# Changing a nanobody against glycine cleavage system H protein

The target is glycine cleavage system H protein: MNTPSNLKYAKSDEWFDPATGKVGITDFAQSQLSDIVFVEILVEEGEDITAGKPIASVESVKASAEIYAPASGKVSKVNQGVVEKPELINSDPFGEAWLIQLDGGTAGDLMDSSAYEADSASRAH

The starting nanobody, numbered sequentially rather than by an antibody scheme: QVQLQESGGGLVQAGGSLRVSCAASGRTFGINMMAWFRQAPGKEREFLAAMNWRGRTNYGDSVRGRFTISRDYAKNSVDLQLDGLRPEDTAVYYCAAFVRTSYGGIRELNQYWGQGTQVTVSS

Modelled complex:
Amino acid sequence: MNTPSNLKYAKSDEWFDPATGKVGITDFAQSQLSDIVFVEILVEEGEDITAGKPIASVESVKASAEIYAPASGKVSKVNQGVVEKPELINSDPFGEAWLIQLDGGTAGDLMDSSAYEADSASRAH
Amino acid sequence: QVQLQESGGGLVQAGGSLRVSCAASGRTFGINMMAWFRQAPGKEREFLAAMNWRGRTNYGDSVRGRFTISRDYAKNSVDLQLDGLRPEDTAVYYCAAFVRTSYGGIRELNQYWGQGTQVTVSS
Repeated sequence: MNTPSNLKYAKSDEWFDPATGKVGITDFAQSQLSDIVFVEILVEEGEDITAGKPIASVESVKASAEIYAPASGKVSKVNQGVVEKPELINSDPFGEAWLIQLDGGTAGDLMDSSAYEADSASRAH
Repeated sequence: QVQLQESGGGLVQAGGSLRVSCAASGRTFGINMMAWFRQAPGKEREFLAAMNWRGRTNYGDSVRGRFTISRDYAKNSVDLQLDGLRPEDTAVYYCAAFVRTSYGGIRELNQYWGQGTQVTVSS
């Protein structure tokens, strides 16, 4: 499992990059979901969002999931590239498969990479 | 609780076309998406195309641009149009339905599979 040390992590398996404001789902989450077939972004550019609100929906061959905001802020960008090519979540979850980008993002109650690795390992099947 | 019946397979020459259909019956309310897969002897099952409950579609790389998934309301089916067929497309074609077990959060999907329909492409 890849867990970049520069990111912050939610218990619900979202990552937040405080340096860029980008948000996505973790390598652990994509591995549990298996092949991602559909992504829908539930928020719009310019929208103010609060940590914990749904921001995306992901559908795979194994599961359907709502994705929650790991931080509060204004949505500056939405990634249409991942909507058009959902399999990027499986292949590049921390890179090309970011979902939204926040201006002035204020992190909620997030873990560092080592805490998230311990937490996700306790949930692995 | 969901029954799937494929039809439309058969023998076709290379470069030809077929249309395979998947009719779903039973408790279809919770279907999150329907998809087509194929499996040739000695190979792993391969994803071809899917349509979700909102009508969005996606395709596997090997068939993008050649295969088209659609809904046929007259037949109450989800169909896959197979164009530009090649001998390597020879396989059993399976329909699958992925049904939600609950609402909200992460929801595991129950999988239902048809019996498959044989597509054979001669050179």

Every structure here is a computed model of the nanobody with its target, and every binding outcome is a prediction drawn from those models, not a measurement.

## N32T + Q111D

The starting nanobody is our first template, the best design so far and the basis for comparison. Its N32, in CDR1, grazes the target's E59 and S64, while Q111, in CDR3, hydrogen bonds to the backbone of target V61.

Computed binding stays about level, so the template stands. T32 only brushes E59, and D111 makes no lasting contact. The hydrogen bond from Q111 appears dispensable, at least in this pairing.

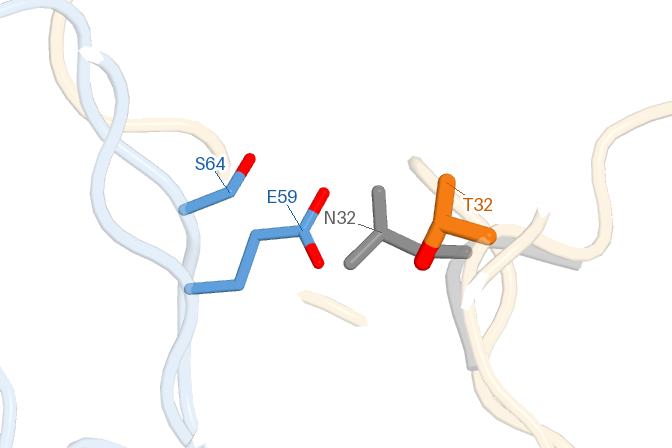
N32T beside target E59 and S64, with the old side chain in gray, the new one in orange and target residues in blue. Throughout, dashed lines are the polar contacts of just the one model drawn; some don't hold up in repeat predictions, and the text doesn't count them.

## I106H

In CDR3, I106 rests against A65 on one of the target's strands.

Histidine is predicted to stabilize the complex, and this design becomes the template. H106 touches target L33, A63, S64 and A65 only lightly, while over in CDR2, R54 gains a salt bridge to target E59. A more polar residue may suit this lightly packed spot, or the benefit may come indirectly through that bridge.

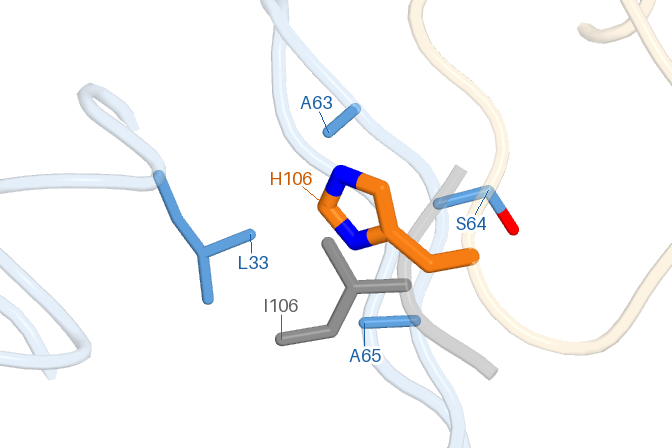
I106H with target L33, A63, S64 and A65.

## F98P + R107L

Both changes fall in CDR3. F98 packs against target V61. R107 pairs backbone to backbone with target S64, and also packs against it and forms a further hydrogen bond to it.

Computed binding goes down, and neither change is kept. The model cannot place this nanobody reliably, so its new contacts are unknown. Proline removes an aromatic ring and constrains the backbone, while leucine has no polar side chain to offer S64. Either could be responsible.

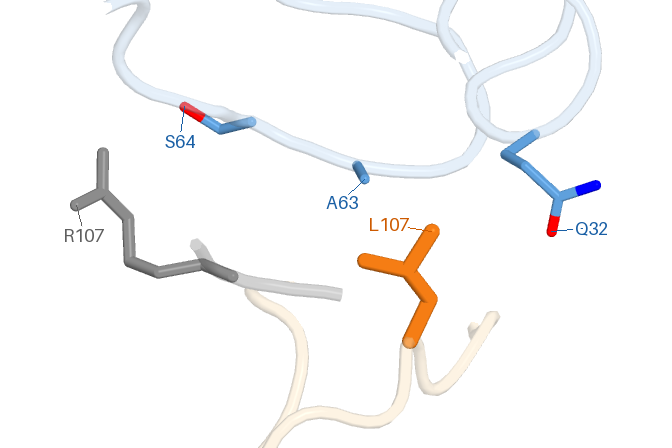
R107L, overlaid on the earlier design's pose, with target Q32, A63 and S64.

## R54F + R56F

Two CDR2 arginines become phenylalanines. R54 packs against target E40 and forms salt bridges with E40 and E59, and R56 lies against target F38.

This design is predicted to bind much more weakly and is dropped. No dependable pose emerges. Phenylalanine cannot pair with glutamate, so losing the positive charge beside these acidic residues is a plausible cause, though the changes are not tested apart.

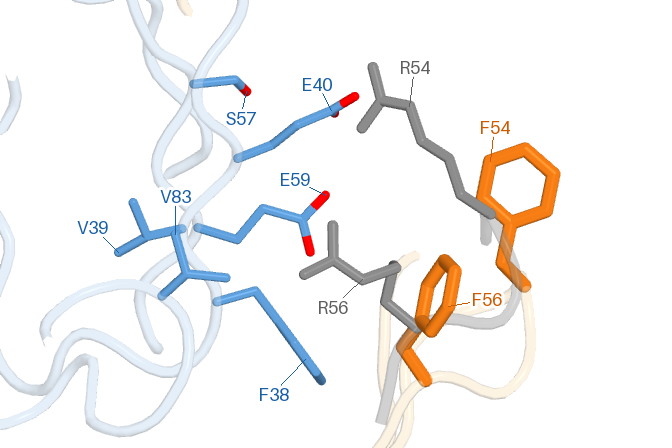
R54F and R56F with target F38, V39, E40, S57, E59 and V83.

## G105N

G105, in CDR3, makes a backbone-to-backbone hydrogen bond with target E66.

The prediction hardly moves, and the template keeps its glycine. N105 has no persistent contact with the target, which suggests that the E66 bond contributes little.

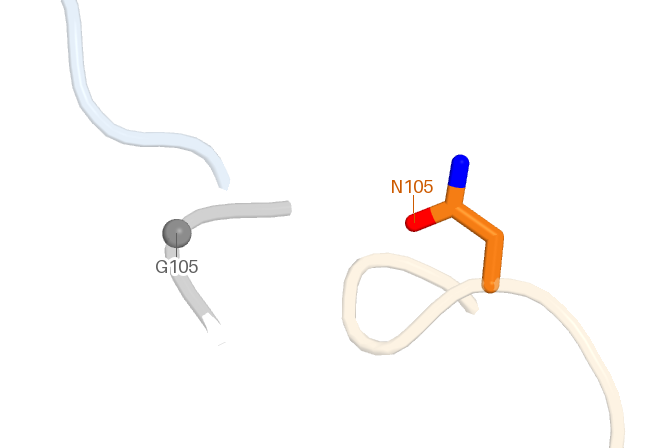
G105N, with the old binder overlaid on the new pose and no target residue near enough to draw.

## A50G + R56Y

A50 and R56, both in CDR2, each pack against target F38.

Together, the changes are predicted to destabilize the complex, and they are discarded. The pose is too uncertain to read. Glycine removes the methyl group that meets F38 and loosens the backbone, while tyrosine removes a charge. Their effects cannot be separated here.

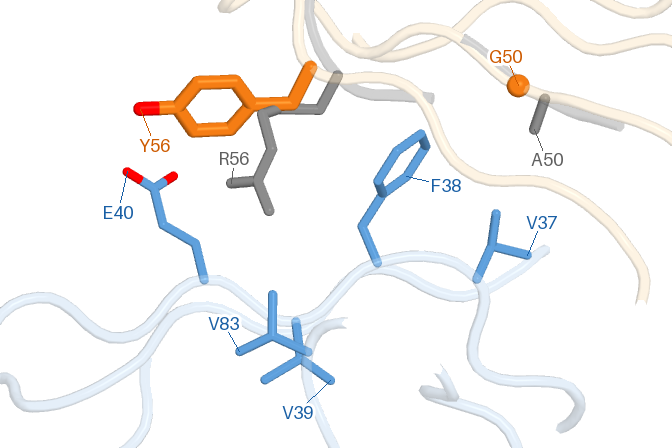
A50G and R56Y with target V37, F38, V39, E40 and V83.

## R56W + G105S

The template still has R56 against target F38 and the backbone of G105 bonded to target E66.

Computed binding is essentially unchanged, so the template stays. W56 packs on F38 and E40. S105 keeps the backbone bond, packs on E66 and hydrogen bonds to target Y68. Meanwhile, the nanobody's R54 loses its packing on E40 and its salt bridge to E59, so gains and losses may cancel. Position 56 can evidently hold an aromatic ring in this setting, which points tentatively to R54F and A50G as the trouble in the earlier pairs.

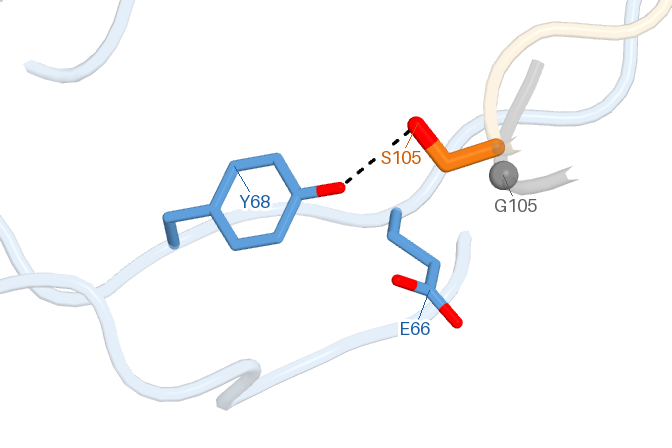
G105S with target E66 and Y68.

## A50F + N52R + L109M

In CDR2, A50 and N52 pack against target F38, and N52 also hydrogen bonds to E59. In CDR3, L109 packs on target K62 and A63 and shares a backbone hydrogen bond with K62.

Computed binding falls sharply, and all three changes are left behind. The model finds no convincing placement. Two much larger side chains may crowd F38, although a cost from the methionine cannot be excluded.

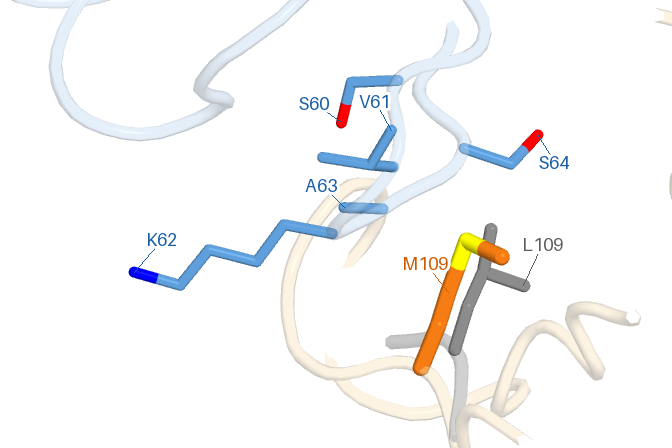
L109M, overlaid on the earlier design's pose, with target S60, V61, K62, A63 and S64.

## R100P + L109F

Within CDR3, R100 has no regular contact with the target, while L109 sits against target K62 and A63.

The pair is predicted to bind more tightly and becomes the template. F109 preserves the backbone bond to K62 and extends its packing to S64, so a broad ring seems to cover this stretch better than leucine. P100 stays off the target but might help by stiffening the loop. Neither change can take sole credit.

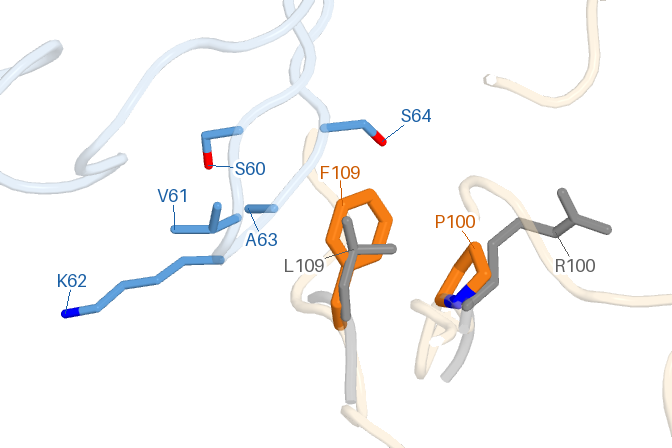
L109F and R100P with target S60, V61, K62, A63 and S64.

## A50Y

This time A50, the small CDR2 residue against target F38, changes alone.

Tyrosine is predicted to destabilize the complex severely, so alanine stays. Although the pose is unreliable, the single change pins the loss on position 50. There is probably too little room beside F38 for another ring, which would also fit the design containing A50F.

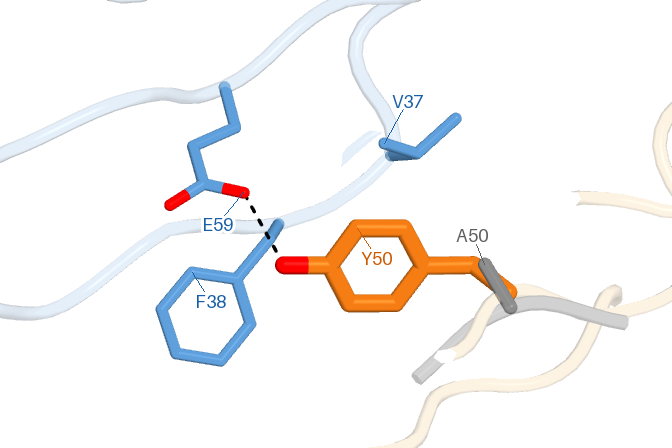
A50Y with target V37, F38 and E59.

## M33F + S102G

M33, in CDR1, packs against target V37 and F38. S102, in CDR3, has no consistent partner on the target.

Computed binding goes up, and both changes join the template. F33 meets the same hydrophobic pair, perhaps more snugly with its rigid ring. G102 makes no steady contact, but could let the loop bend more easily. The gain comes even though the nanobody's N52 loses its hydrogen bond to target E59.

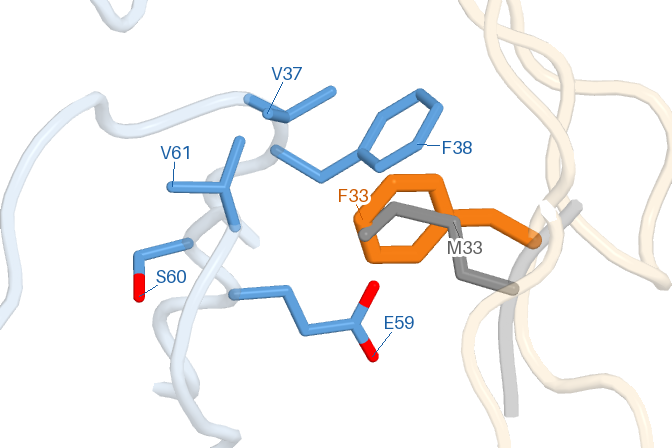
M33F with target V37, F38, E59, S60 and V61.

## F33L + N58Q

The newly installed F33 lies on target V37 and F38. N58, in CDR2, hydrogen bonds to the backbone of V37 and packs against target P86.

The predicted result is far weaker binding, and the template is retained. L33 touches F38 but no longer V37. Q58 packs on V37, F38 and P86 but loses the hydrogen bond, possibly because its extra carbon misplaces the amide. A salt bridge from framework D61 to target K85 also disappears. Both changes alter the grip on V37, a likely source of the loss.

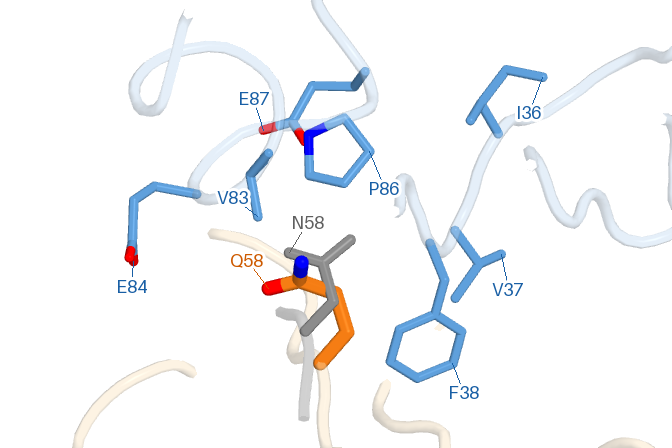
N58Q with target I36, V37, F38, V83, E84, P86 and E87.

## N110K

N110 lies in CDR3 and makes no sustained contact with the target.

Lysine leaves computed binding about where it was and is not adopted. It finds no partner either, so extra positive charge seems to offer little here, even against an acidic target.

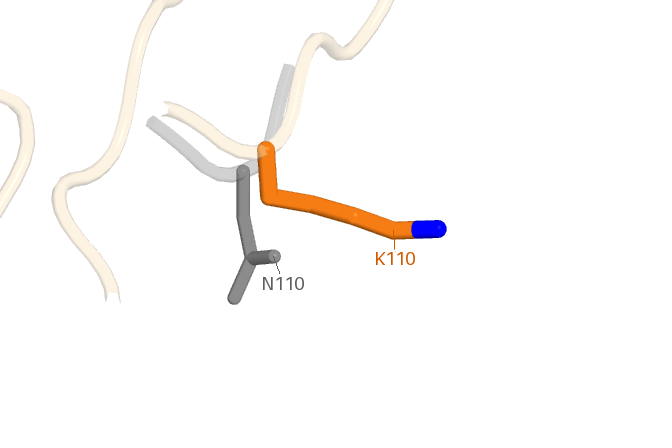
N110K, with no target residue close enough to appear.

## W53R + H106I

W53, in CDR2, began with a hydrogen bond to target E59 but has no steady contact in the current template. H106 skims target L33, A63, S64 and A65, and here reverts to isoleucine.

The design is predicted to bind more weakly and is set aside. R53 does not engage the target, and I106 brushes A63, S64 and A65 but not L33. The nanobody's N32 gains a hydrogen bond to E59. These contacts explain little, but the result agrees with the earlier preference for histidine, and W53R may contribute too.

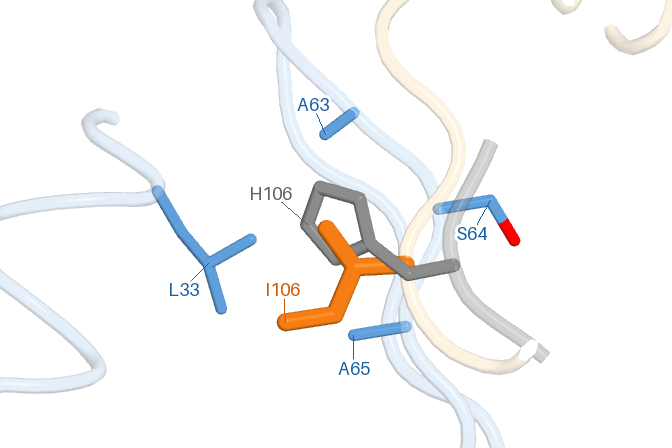
H106I with target L33, A63, S64 and A65.

## A50M + F109V

A50 sits against target F38. F109 now covers target S60, K62, A63 and S64, and its backbone bonds to K62.

Computed binding drops, so the template keeps both residues. M50 reaches V37 and F38, but the nanobody's F33 and N52 lose their packing on F38, as though pushed aside. V109 keeps the backbone bond while packing only on K62 and A63. New contacts from N32 and F33 to target E59, and a salt bridge from R56 to target E40, apparently fail to offset the crowding, the smaller footprint or both.

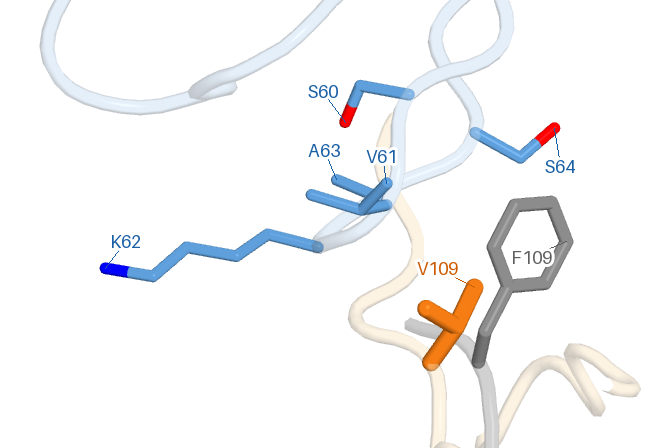
F109V with target S60, V61, K62, A63 and S64.

## F29S + M34T + E108P

F29 and M34, in CDR1, have no steady contact with the target. E108, in CDR3, only grazes target K62 and A63.

The three changes are predicted to stabilize the complex and are carried forward. S29 and T34 remain off the target, and P108 touches it as lightly as glutamate did. Elsewhere, F33 and F109 gain packing on target E59 and H106 settles onto A63, while D61 loses its bridge to target K85. Proline may brace the stretch between R107 and F109, whose backbones both bond to the target, but the CDR1 changes could matter as well.

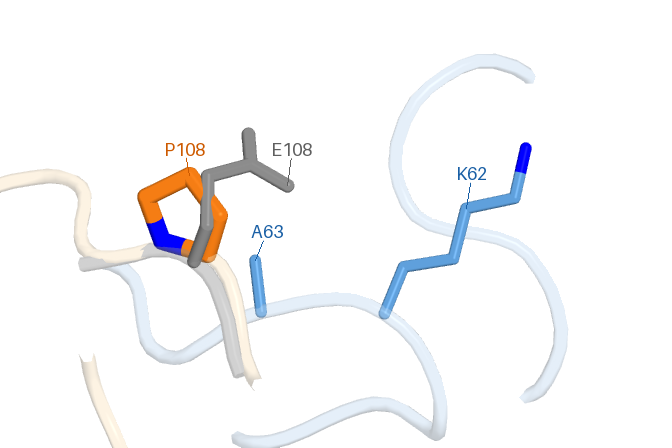
E108P with target K62 and A63.

## The final design

That last template is the best overall, predicted to bind far more tightly than the starting nanobody, with a confidently modeled interface. It carries F29S + M33F + M34T + R100P + S102G + H106 (from I106H) + E108P + L109F.

Its sequence is: QVQLQESGGGLVQAGGSLRVSCAASGRTSGINFTAWFRQAPGKEREFLAAMNWRGRTNYGDSVRGRFTISRDYAKNSVDLQLDGLRPEDTAVYYCAAFVPTGYGGHRPFNQYWGQGTQVTVSS

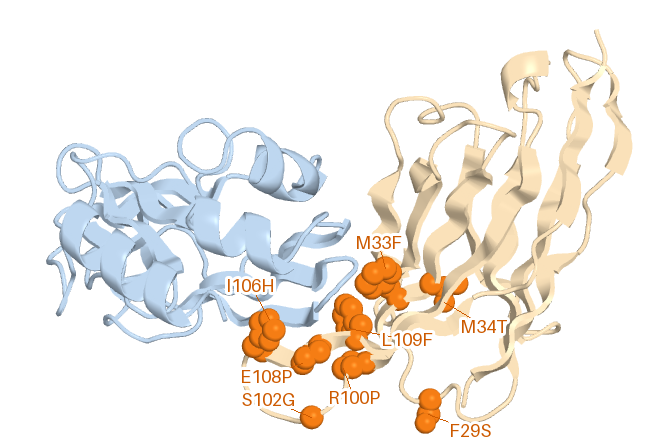
The whole final complex, with the target in pale blue, the nanobody in pale orange and side chains that differ from the start as orange spheres.

## What this target wants from a binder

The predictions favor close packing around the target's V37 and F38. In the final model, the nanobody's F33 covers both, framework F47 meets V37, and A50, N52 and R56 surround F38. The favored pattern is a ring at 33, alanine at 50 and an asparagine at 58 that bonds to the V37 backbone. Avoid bulk at 50, especially an aromatic ring. Glycine there also fares poorly, though only as part of a pair. Beside this patch, a positive charge at 54 suits target E40.

The other main surface runs from target E59 to E66, where CDR3 makes backbone hydrogen bonds, including R107 to S64 and F109 to K62. Here the predictions favor a broad aromatic side chain at 109 and histidine over isoleucine at 106, with F98 retained against target V61. Prolines at 100 and 108 appear in improved designs and the one at 98 in a poorer design, always alongside other changes. Changes at binder positions 32, 105, 110 and 111 bring no clear predicted gain, even when they add a contact.